Client: How does a nanobody grip a helical surface where acidic and polar side chains lie right beside greasy ones? My target is the DNA-directed RNA polymerase sigma-70 factor from Micromonosporaceae.

Target: MSASRAEEFEAYVRARTPALLRAAYLLTGDQHLAEDLVNDSLSRTHQVWHRIWDGNPEAYTRKIMYHLQISWWRRRRRTPERLTDLPPEPGDHSPAQAAVDEHARTVTRLALHEALARLGARQRAVLVLRYFEDLTESQVADLLGITVGTVKSQSAKALARLRTDAPHLLDSPISDRKL

Starting nanobody: QVQLVESGGGLVQAGDSLRLSCAASGRTSSIYIMAWFRQAPGKEREFVAAIYLVVNFTYYADSVRGRFTISKDNAKNTVNLRMNSLKSEDTAIYYCAARARGYYSNIADPSAYDYWGQGTQVTVSS

Modelled complex:
């Protein structure tokens, strides 16, 4: 990779890491896991940078991120899905992250992440990919290896659960657009 | 394969500073994280510091926070550990480690790392 291409990759990392971390935090529910996921995804993007730098590299990085997270869920989930059995413990937020975050936005994000953590992994994956990452039902079906009908049913179940557990998040533009 | 070679160890007095280096060679393009661990006689290997090589986030064990600094040198595929205000408790063999695969490993867990150097001795006399 030429020196110019290496400088472009470094600039890309600086520019896009914040957005990638927000997406990764929604997917993982934990700041440390989100940082590892973004670092791994960007490292894989670096390996192919010479082929993709002039197209849409962020779309490529996000696709890697989704596949890595889905693979991780599959490795950790050999038991049948349980919707309410035991939510994952919320991630510990680092003092540095908390110190730079706006408190109102941080509290809203914590409430959303707690609600997402109560979903089963497939329901959480479908919800995040469909509504926060704006993937089509077909794209989500392809990523998860399920039918479009299953994507539709899992979306409905996830939204119904959110209406029960965190109804105010569904009525707020914050839950739809502003994470 | 990745090869890791530590350097910079030695005998110093309490309060001194020391800089360790770890040079990575081989198939280094797949390395995502580099870390330092240490092992004192009769103790288990313990985490010291780590750096995510792409995003440059750093992590430290509580026992070294504020005294040690991990950094990378992009031009040389090296990671350095600057150790200030050394104490006799810092006496140990220091190991460089690297991870090339998987994510969601506990960054402080030695089993998360695929490659290890042979170690360099640091001895801090009182």
């Amino acid at each position: 990779m030429s020196a110019s291409r290496a400088e472009e990759f470094e600039a890309y990392v600086r520019a896009r890491t914040p957005a990638l971390l927000r997406a990764a935090y929604l997917l993982t529910g934990d700041q440390h896991l989100a940082e590892d996921l973004v670092n791994d995804s960007l490292s894989r993007t670096h390996q192919v940078w010479h082929r993709i730098w002039d197209g849409n590299p962020e779309a490529y990085t996000r696709k890697i991120m989704y596949h890595l997270q889905i693979s991780w869920w599959r490795r950790r989930r050999r038991t049948p899905e349980r919707l309410t059995d035991l939510p994952p413990e919320p991630g510990d937020h680092s003092p540095a992250q908390a110190a730079v975050d706006e408190h109102a936005r941080t509290v809203t994000r914590l409430a959303l992440h707690e609600a997402l953590a109560r979903l089963g992994a497939r329901q959480r994956a479908v919800l995040v990919l469909r509504y926060f990452e704006d993937l089509t039902e077909s794209q989500v079906a392809d990523l998860l290896g399920i039918t479009v009908g299953t994507v539709k049913s899992q979306s409905a179940k996830a939204l119904a659960r959110l209406r029960t557990d965190a109804p105010h998040l569904l009525d707020s533009p914050i839950s739809d657009r502003k994470l | 394969q990745v090869q890791l070679v530590e350097s910079g160890g030695g005998l110093v007095q309490a309060g001194d500073s020391l800089r360790l280096s770890c040079a990575a060679s081989g198939r280094t393009s797949s390395i995502y994280i580099m870390a330092w661990f240490r092992q004192a006689p009769g103790k288990e290997r313990e985490f010291v510091a780590a750096i995510y090589l792409v995003v440059n986030f750093t992590y430290y064990a509580d026992s070294v926070r504020g005294r040690f600094t991990i950094s990378k040198d992009n031009a040389k595929n090296t990671v350095n550990l600057r150790m200030n205000s050394l104490k006799s408790e810092d006496t140990a063999i220091y190991y460089c480690a690297a991870r090339a695969r998987g994510y969601y490993s506990n960054i402080a867990d030695p089993s998360a790392y695929d490659y290890w150097g042979q170690g360099t001795q640091v001895t801090v006399s009182s």

Consultant: It has to cover the greasy parts without stranding polar groups. The structures and binding effects here may be plausible, but all are computed, not measured. Numbering runs sequentially along each chain, not by an antibody scheme. Initially, the binder's CDR2 loop surrounds target N39, while CDR3 reaches target D36 and W72.

Client: What happens with V54R, V55I and I107S together?

Consultant: The design ranks far lower, with no reliable binding position. Binder V54 originally nestles against target F9, V13, L42 and S43, V55 meets N39, and I107 in CDR3 has no lasting contact. Arginine probably suits that greasy patch poorly, but the changes aren't separated.

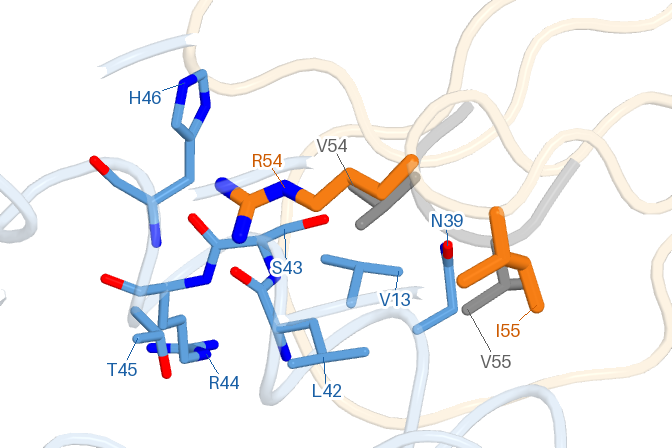
V55I and V54R near target V13, N39 and L42, with old side chains gray, new ones orange and target residues blue. Each close-up shows one of several predicted models, with close polar atoms joined by dashes; only those that persist from model to model count as bonds in the text.

Client: What about S29R, Y52H and Y104F?

Consultant: They come out far behind in the prediction, and the placement becomes uncertain. Beforehand, S29 in CDR1 grazes target Q47, Y52 rests on target E35, D36 and N39, and Y104 on target L33 and W72. Altering either tyrosine could matter.

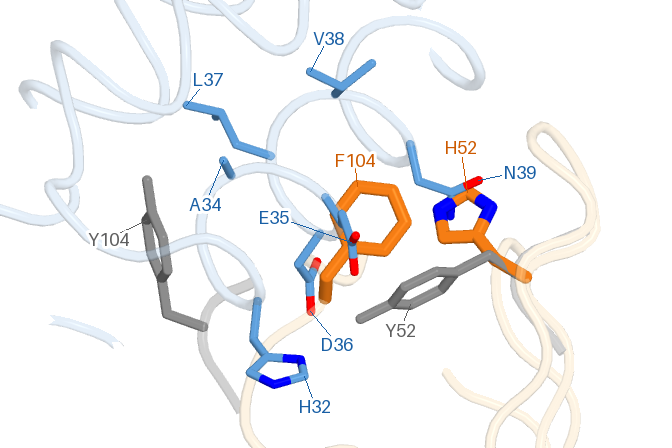
Y104F and Y52H near target H32, E35, D36 and N39.

Client: And V54N alone?

Consultant: It is predicted to diminish binding greatly, leaving no dependable arrangement. Asparagine is close to valine in size but polar, which suggests that the patch around target F9 and L42 needs a hydrophobic partner.

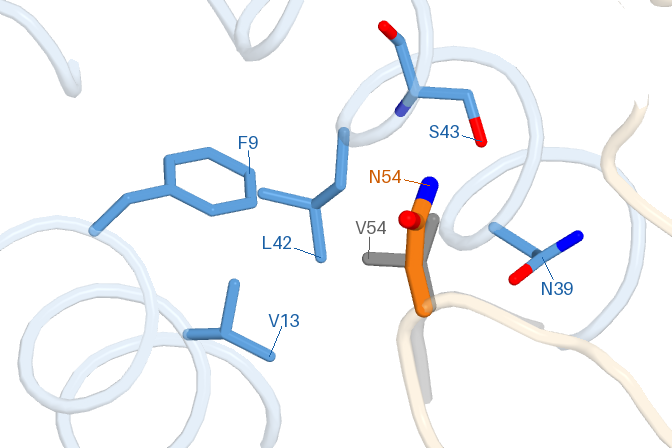
V54N beside target F9, V13 and L42.

Client: How does Y103E fare, in CDR3?

Consultant: It ranks lower. The tyrosine lies against target D36, L37, D40, L68 and W72 and hydrogen-bonds to Q69. Glutamate trades all that for a salt bridge to target R75, and the binder shifts. An acid may be unwelcome near the target's aspartates.

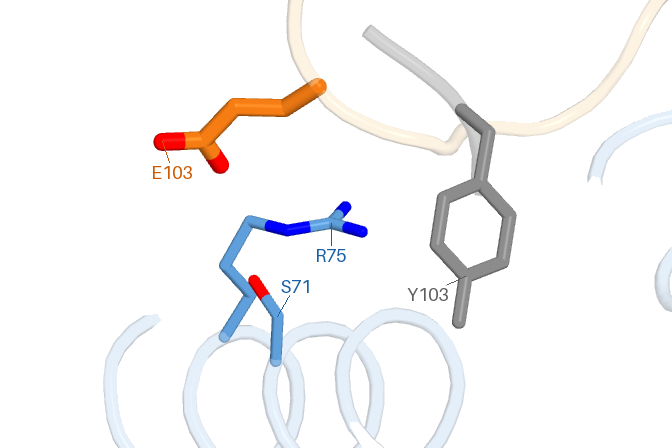
Y103E with target S71 and R75.

Client: Suppose we combine V55I, Y103R and S105T.

Consultant: That is predicted to boost binding, and becomes the best design so far. Binder I55 keeps valine's backbone hydrogen bond to target N39 and extends to T17 and E35. R103 retains only the contact with target W72, and T105 loses serine's faint touch on D36. Isoleucine's reach or arginine's charge near an acidic surface could help, but neither is tested alone.

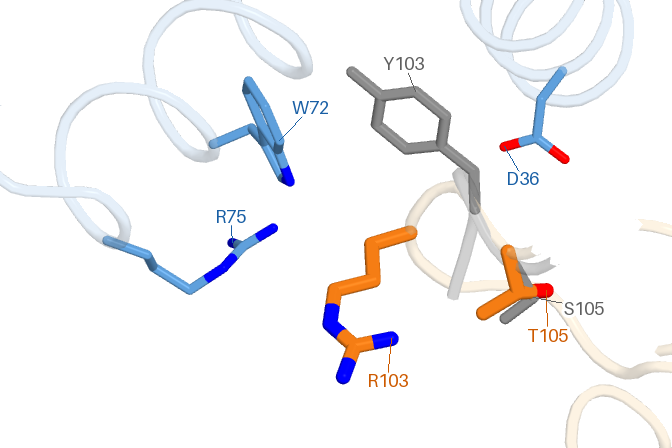
Y103R and S105T with target D36, W72 and R75.

Client: With those three kept, what does A108E do?

Consultant: It comes out behind in the prediction. Neither side chain at this CDR3 position holds a steady contact. Binder Y59 loses a hydrogen bond to target H32, but the contacts offer no clear explanation.

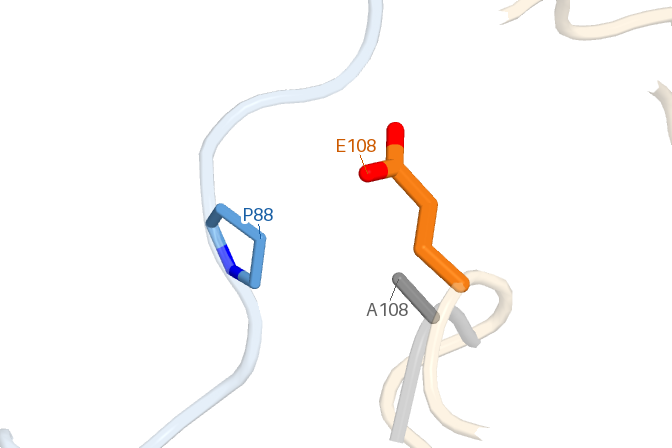
A108E near target P88.

Client: What about V54G?

Consultant: The design ranks far lower and finds no trustworthy position. Glycine removes the side chain resting on target F9, L42 and S43, and may also loosen the backbone that hydrogen-bonds to N39.

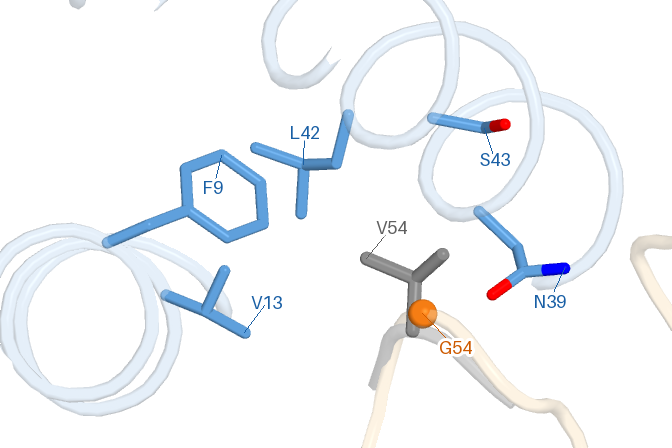
V54G beside target F9, N39 and L42.

Client: And R101K, in CDR3?

Consultant: Predicted binding is essentially unchanged, so the arginine stays. Both residues are positive, and neither engages the target steadily in these designs.

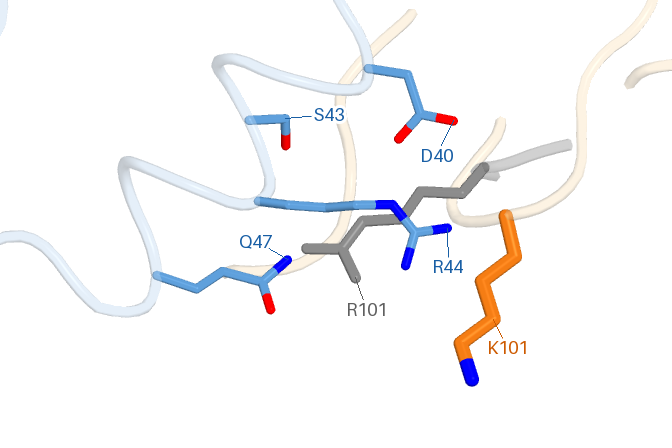
R101K near target D40, R44 and Q47.

Client: How do I55G, Y59F and G102N do together?

Consultant: They are predicted to diminish binding sharply, with no convincing fit. Glycine removes the side chain touching target T17, E35 and N39, and phenylalanine lacks the hydroxyl through which Y59 bonds to target H32 and E35. Asparagine adds bulk where G102 skims target D36 and D40. Any of these might contribute.

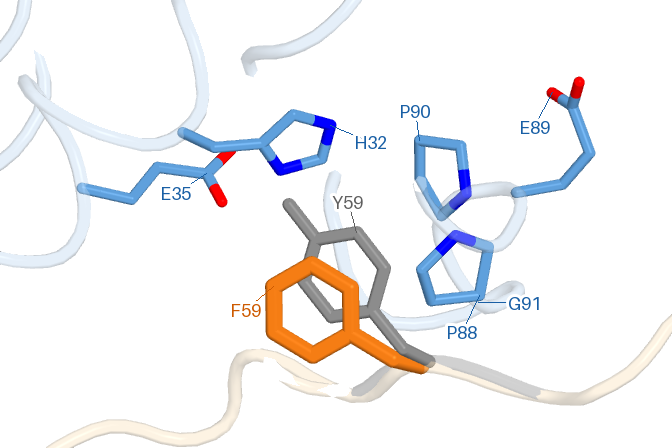
Y59F near target H32, E35 and P90.

Client: What of Y52L, Y59E and R101Y?

Consultant: This design comes out far behind in the prediction. L52 preserves contact with target E35 and N39, and Y101 only brushes target D40 and R44. E59 loses the tyrosine's hydrogen bonds and puts an acid near target E35, making it a plausible but unproven culprit.

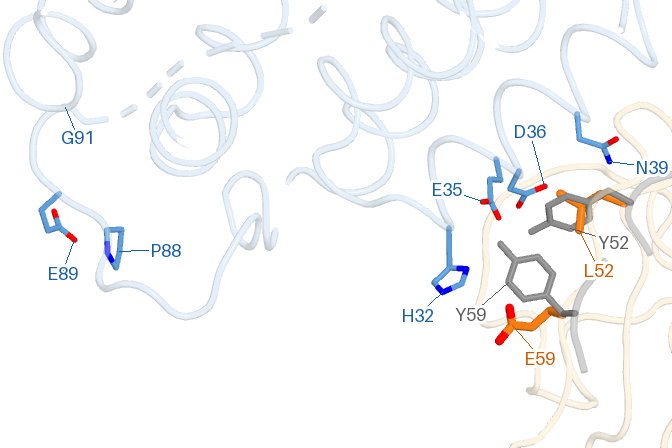
Y59E and Y52L near target H32, E35 and N39.

Client: And S29R with F57L and G102P?

Consultant: They rank far lower. Binder F57 spans target T17, L21 and E35, whereas leucine reaches only E35. R29 loses serine's light touch on target Q47, P102 skims the same aspartates as glycine, and binder R103 leaves target W72. New hydrogen bonds form elsewhere, but apparently don't compensate.

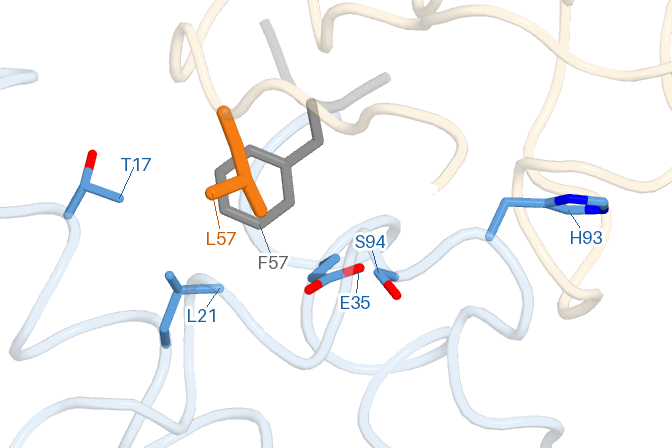
F57L near target T17, L21 and E35.

Client: What does V54F do?

Consultant: It comes out ahead in the prediction and is now the best design so far. The ring keeps the contacts with target F9, L42 and S43 and the backbone bond to N39, and adds H46. It probably fills the patch more completely. Elsewhere, binder I55 reaches target V38, framework K72 forms a salt bridge with target E10, and binder R101 hydrogen-bonds to target Q47.

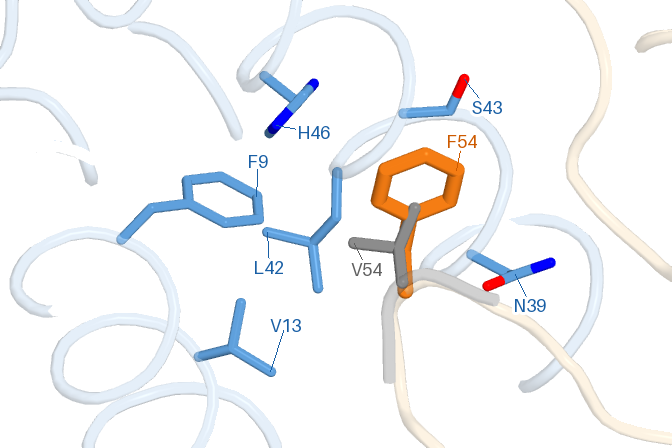
V54F among target F9, L42, S43 and H46.

Client: Keeping F54, what about Y52W?

Consultant: It is predicted to diminish binding greatly. Tyrosine lies against target E35 and N39, while tryptophan holds only N39. The larger ring may fit poorly against this polar stretch of helix, despite new CDR3 contacts with target D85 and P87.

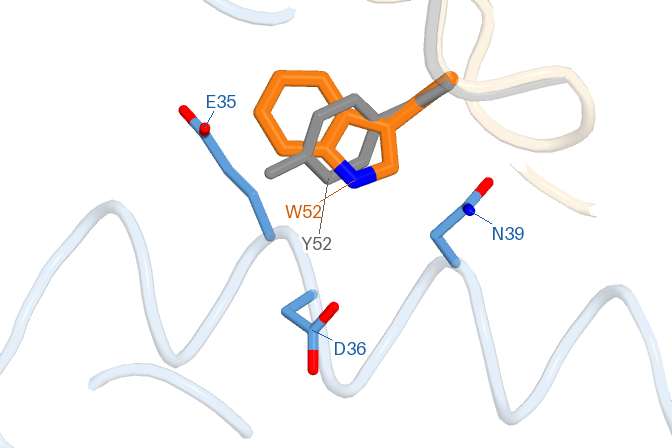
Y52W beside target E35, D36 and N39.

Client: And Y59L?

Consultant: That ranks far lower. Binder Y59 sits against target H32, E89 and P90 and hydrogen-bonds to E35, but leucine keeps only E89. The tyrosine seems to tie the target's helix and neighboring loop to CDR2, using both ring and hydroxyl.

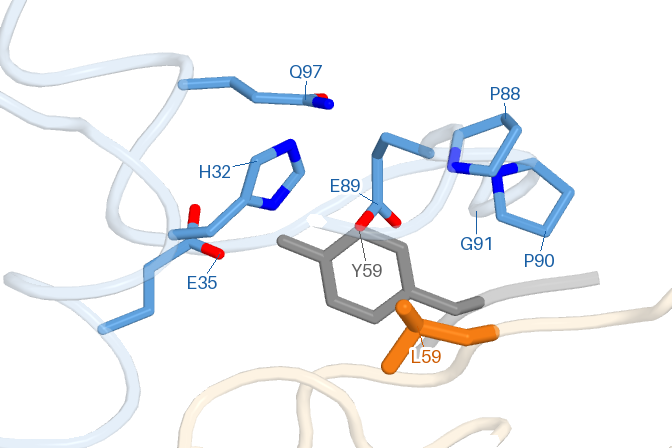
Y59L among target H32, E35, E89 and P90.

Client: How does F54I compare?

Consultant: It comes out behind in the prediction. Isoleucine still covers target F9, L42 and S43 and adds V13, but loses H46. The binder shifts, its I55 leaves target T17 and V38, and its K72 loses the salt bridge. Shape appears to matter alongside greasiness.

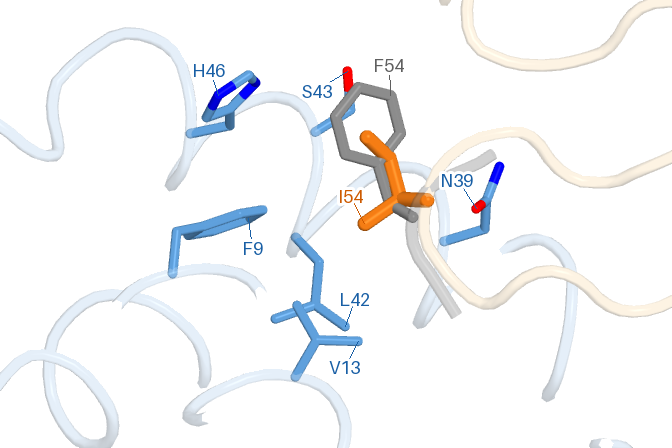
F54I among target F9, V13, L42 and H46.

Client: Which design is best overall, and what does this target want?

Consultant: The one carrying V54F, V55I, Y103R and S105T ranks far higher than the start, with a confidently modelled interface.

Final nanobody: QVQLVESGGGLVQAGDSLRLSCAASGRTSSIYIMAWFRQAPGKEREFVAAIYLFINFTYYADSVRGRFTISKDNAKNTVNLRMNSLKSEDTAIYYCAARARGRYTNIADPSAYDYWGQGTQVTVSS

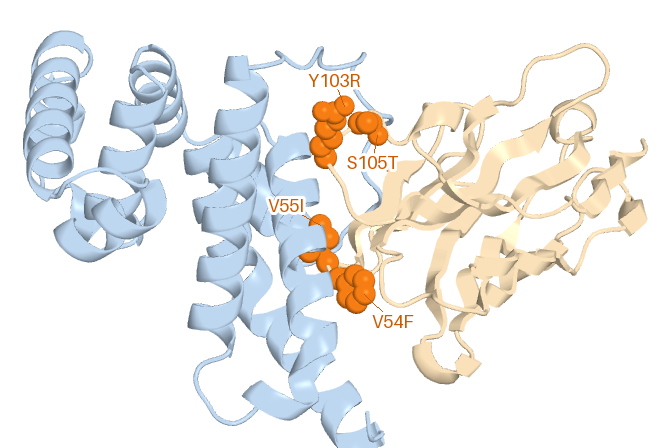
The whole final complex, with the target pale blue, the binder pale orange and the changed side chains as orange spheres.

The predictions favor an interface centered on CDR2. Binder position 54 needs a hydrophobic side chain against target F9, L42 and H46, with phenylalanine the best tried. The backbones of 54 and 55 hydrogen-bond to target N39, while tyrosines at 52 and 59 flank target E35, the latter bonding to it. Binder I55, F57 and R103 are worth keeping, though their support comes from combined changes. The predictions argue against glycine or asparagine at 54, tryptophan at 52, leucine at 59, and glutamate at 103 or 108.